User: The target is a MerR family transcriptional regulator from Spiroplasma.

Target sequence: MEQKKLYVSEIAKKFDLSENSIRFYEKKGLIPHMQRDQNNYRFVYEKDIYWFDVVICLKKTGMSISDIKKYIELALKGDTTMRLRMEMIVKQKEVVKKEIDFLAKQLEFLDYKIGYYKDKIQKN

Starting nanobody, numbered sequentially along the chain: QVQLVESGGGSVQAGGSLRLSCVASGDTFRLKRMGWFRQAPGKEREGVAALYIATGRSYYADSVKGRFTVSLDNAKNTVYLQMNSLKPEDTALYYCAASLVWATRTIKESNFDYWGQGTQVTVSA

Model: Every structure here, and every gain, loss or neutral effect, is computed rather than measured.

User: The first candidate changes T to Y at position 104, in the binder's CDR3, where threonine hydrogen-bonds to target D16. What happens?

Model: The predicted effect is strongly negative, with no reliable binding pose. The much larger tyrosine probably cannot fit where threonine does. The starting design remains the baseline.

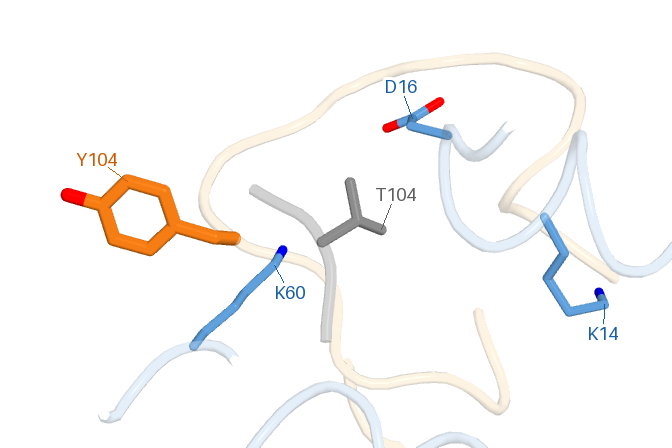
T to Y at position 104, overlaid on the earlier pose near target K14, D16 and K60, with the old side chain gray, the new one orange and target residues blue. Only one of the repeated predictions is pictured each time, with dashes for its possible hydrogen bonds; some don't hold up in repeat predictions, and the text doesn't count them.

User: CDR3 residue K108 forms a salt bridge with target D16. What about K to G at position 108?

Model: The candidate is predicted to bind far worse, and its placement becomes uncertain. Glycine removes the charge pairing and adds flexibility, either of which could be responsible. Lysine stays.

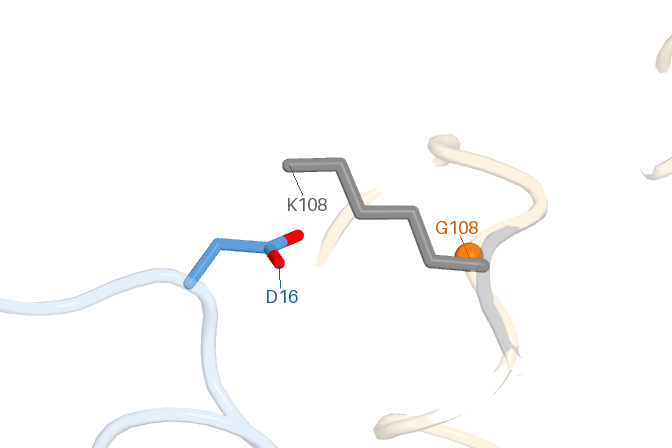
K to G at position 108, overlaid on the earlier pose beside target D16.

User: And R to F at position 105, a CDR3 arginine with no steady target contact?

Model: The modelled interaction gets stronger, so F105 joins the baseline. Phenylalanine makes no lasting contact either, leaving the gain unexplained by contacts. Removing a positive charge near target K60 might help.

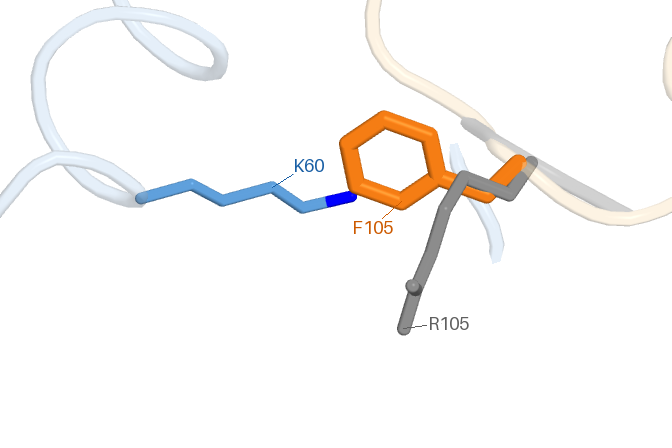
R to F at position 105, with target K60.

User: In CDR3, W102 rests against target C57, and its backbone hydrogen-bonds to target D53. What does W to F at position 102 do?

Model: The predicted effect is neutral, and the baseline keeps tryptophan. Phenylalanine preserves both interactions, suggesting that a smaller aromatic ring covers C57 adequately.

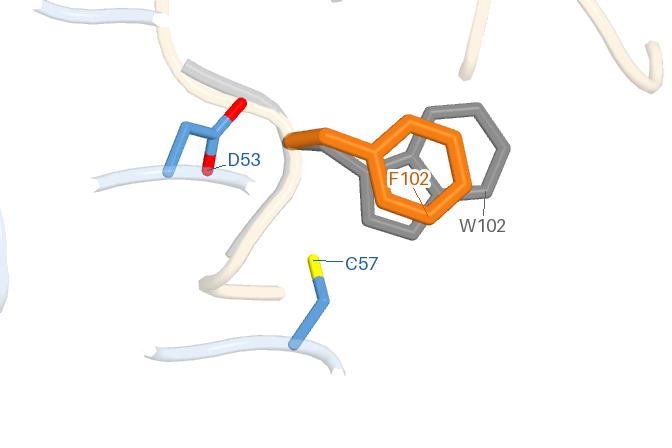
W to F at position 102, with target D53 and C57.

User: How about R to T at position 57, in CDR2, where the arginine has no consistent contact with the target?

Model: Predicted binding is about the same. Threonine makes no steady contact either, probably because the position lies away from the interface. The edit is not kept.

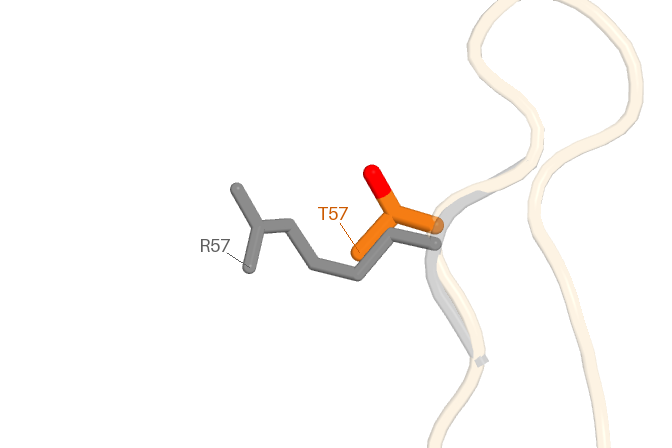
R to T at position 57, with no target residue close enough to draw.

User: V101 in CDR3 sits against target K14, F15 and D53. What follows from V to L at position 101?

Model: The modelled interaction gets weaker. Leucine keeps those neighbors and reaches target Y50, but binder L100 loses touch with target E46, and binder N111 loses its hydrogen bond to the target's K13 backbone. The longer side chain may nudge the loop out of place. Valine stays.

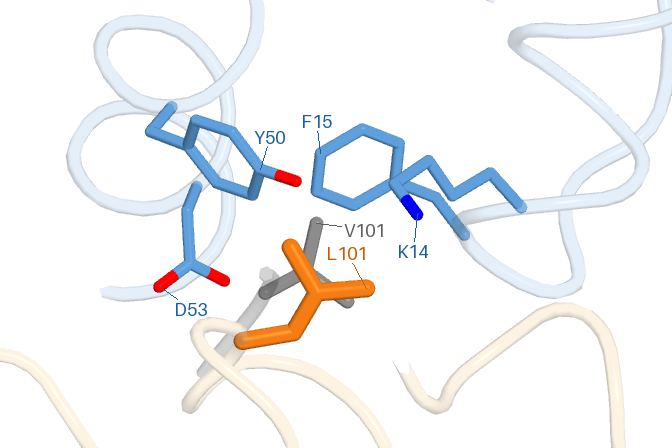
V to L at position 101, with target K14, F15, Y50 and D53.

User: D113 in CDR3 forms a salt bridge with target K14 and lies near the like-charged target E46. What about D to F at position 113?

Model: This candidate is predicted to bind better and becomes the baseline. The ring lies against both K14 and E46. Binder L100 gains contact with target I49, and the backbone of binder F112 hydrogen-bonds to K14, though binder V101 no longer touches K14. Relief from charge repulsion, plus packing along those side chains' carbon stretches, likely outweighs the lost salt bridge.

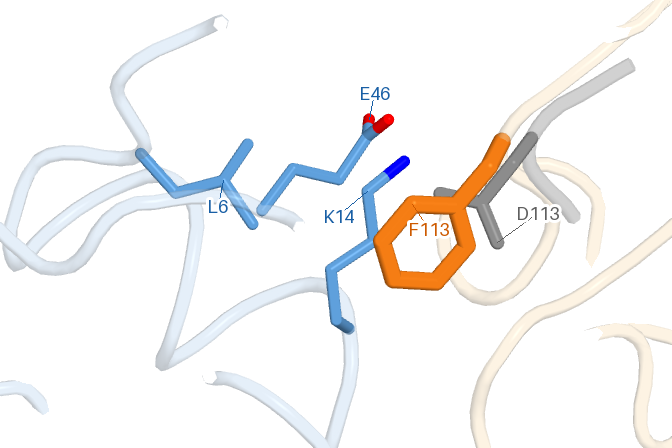
D to F at position 113, with target L6, K14 and E46.

User: In this baseline, Y114 of CDR3 hydrogen-bonds to target E46. How does Y to F at position 114 fare?

Model: The predicted effect is negative, so tyrosine remains. Phenylalanine only grazes E46, suggesting that the hydroxyl's bond to the carboxylate is what matters.

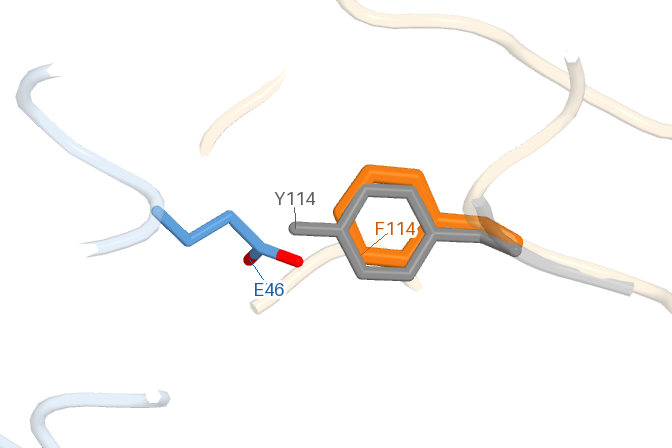
Y to F at position 114, with target E46.

User: A103 in CDR3 nestles against target F15 and I56, with backbone hydrogen bonds to target D53 and K60. What happens with A to L at position 103?

Model: The candidate is predicted to bind worse and is dropped. Leucine touches F15, I56 and K60, but the backbone bonds disappear. Binder V101 picks up contact with D53, while binder T104 loses the contact it has with F15 in the baseline. The extra bulk probably holds the backbone away from its partners.

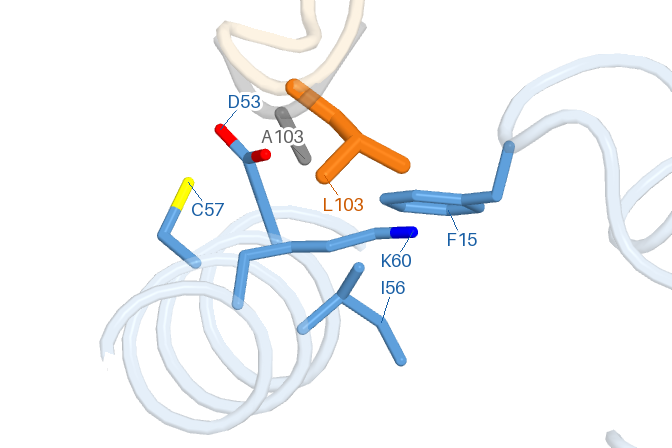
A to L at position 103, with target F15, D53, I56, C57 and K60.

User: And A to G at position 103, removing the methyl group that meets target F15 and I56?

Model: The modelled interaction gets much weaker, and no dependable pose emerges. Glycine likely leaves that nonpolar spot empty and loosens the loop. Alanine stays.

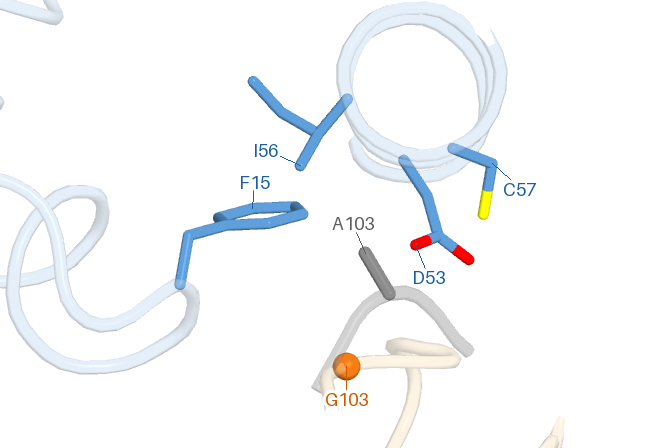
A to G at position 103, overlaid on the earlier pose with target F15, D53, I56 and C57.

User: What about A to S at position 103, facing the same target residues?

Model: The predicted effect is strongly negative, again without a trustworthy pose, so the baseline holds. Burying a hydroxyl against F15 and I56 may be costly. Together, these edits suggest a site that needs a side chain both small and nonpolar.

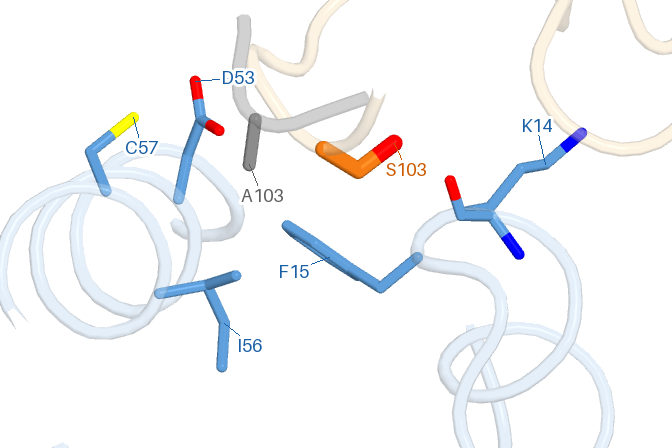
A to S at position 103, overlaid on the earlier pose with target K14, F15, D53, I56 and C57.

User: L100 in CDR3 leans on target E46 and I49. What does L to D at position 100 do?

Model: The candidate is predicted to bind far worse and cannot be placed reliably. Aspartate presumably gives up the hydrophobic contact with I49 while bringing a negative charge toward E46. Leucine is retained.

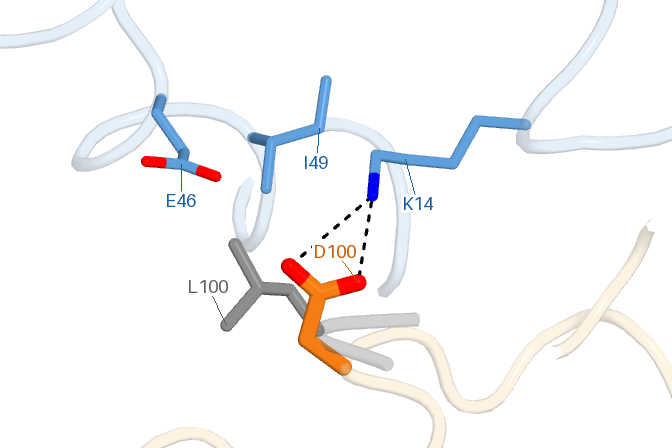
L to D at position 100, overlaid on the earlier pose with target K14, E46 and I49.

User: W102 still contacts target C57 and bonds to target D53 through its backbone. What about W to F at position 102 now that the baseline carries F113?

Model: Once more, the modelled interaction is essentially unchanged. Both contacts persist, so either ring seems to serve. The baseline keeps tryptophan.

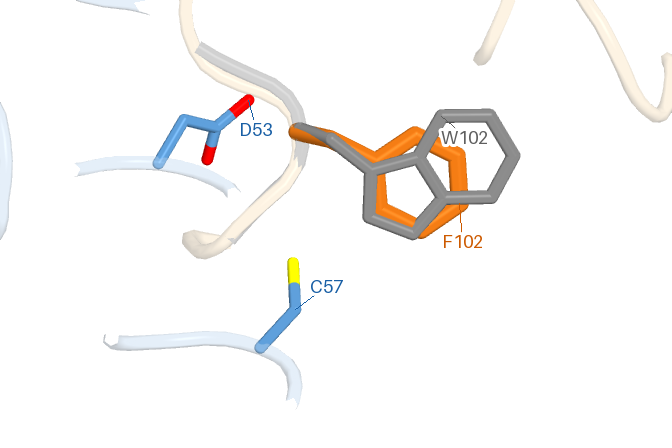
W to F at position 102 on the updated baseline, with target D53 and C57.

User: Binder F113 lies against target K14 and E46. What comes of F to Y at position 113?

Model: The modelled interaction gets much weaker, and phenylalanine stays. Tyrosine keeps those contacts, touches target K4 and L6, and hydrogen-bonds to K4. Binder R30 gains a salt bridge with E46, while binder L100 loses target I49. Accommodating the hydroxyl may shift the loop, but the contacts do not explain so large a drop.

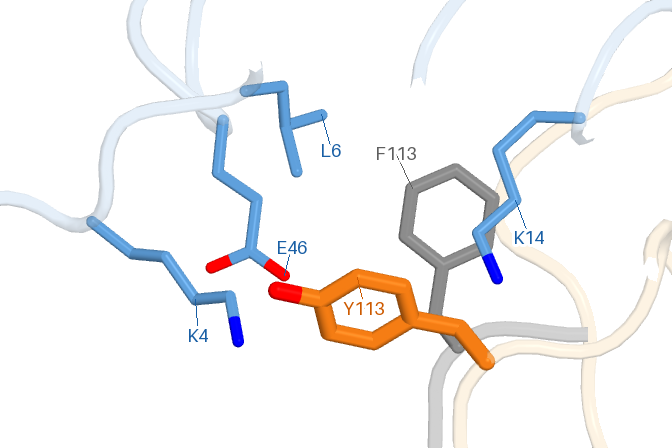
F to Y at position 113, with target K4, L6, K14 and E46.

User: N111 in CDR3 hydrogen-bonds to target D16 and to the backbone of target K13 and K14. How about N to Q at position 111?

Model: The predicted effect is about neutral, and the edit is not adopted. Glutamine loses those bonds and simply rests on K14. The contacts do not show why this costs so little.

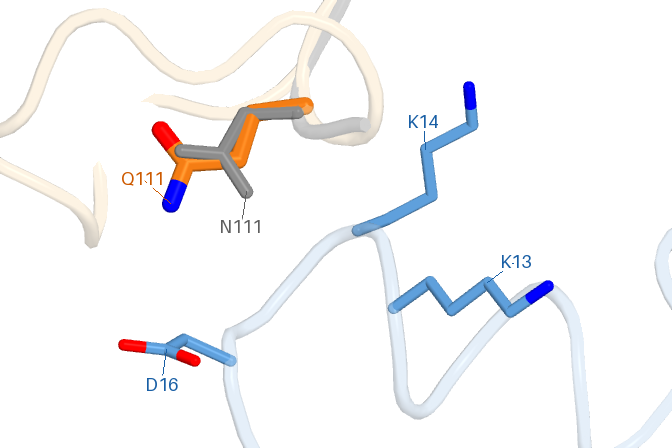
N to Q at position 111, with target K13, K14 and D16.

User: Which design is best overall?

Model: The one carrying R to F at position 105 and D to F at position 113. It is predicted to bind far better than the start, with a confidently modelled interface.

Its sequence: QVQLVESGGGSVQAGGSLRLSCVASGDTFRLKRMGWFRQAPGKEREGVAALYIATGRSYYADSVKGRFTVSLDNAKNTVYLQMNSLKPEDTALYYCAASLVWATFTIKESNFFYWGQGTQVTVSA

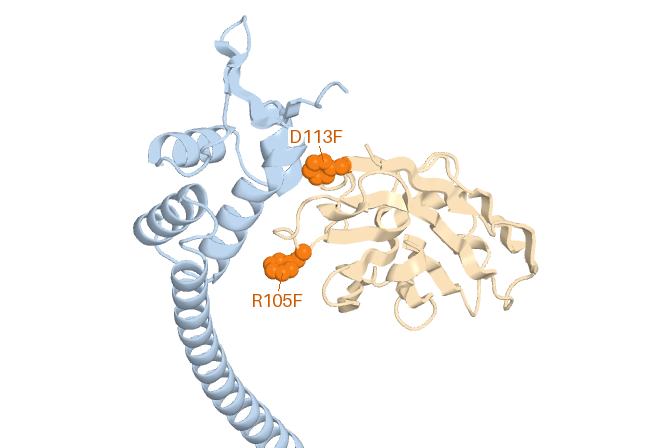
The final complex, with the target pale blue, the binder pale orange and side chains that differ from the start as orange spheres.

User: What does this target want from a binder?

Model: The predictions favor a CDR3 fitted closely against the target's helices. Binder position 103 needs alanine's small nonpolar side chain against target F15 and I56, leaving its backbone free to bond with target D53 and K60. Around it, they favor compact valine at 101, threonine at 104, and either tryptophan or phenylalanine at 102.

Near target E46, they favor leucine at 100, phenylalanine at 113 and a hydrogen-bonding tyrosine at 114. Lysine at 108 pairs with target D16. Phenylalanine is preferred to arginine at 105, despite making no steady contact, while 57 and 111 tolerate the edits tried.

They disfavor acidic residues near E46, extra bulk at 101, 103 or 104, glycine at 103 or 108, and an added hydroxyl at 103 or 113. Additional contacts alone do not guarantee better predicted binding.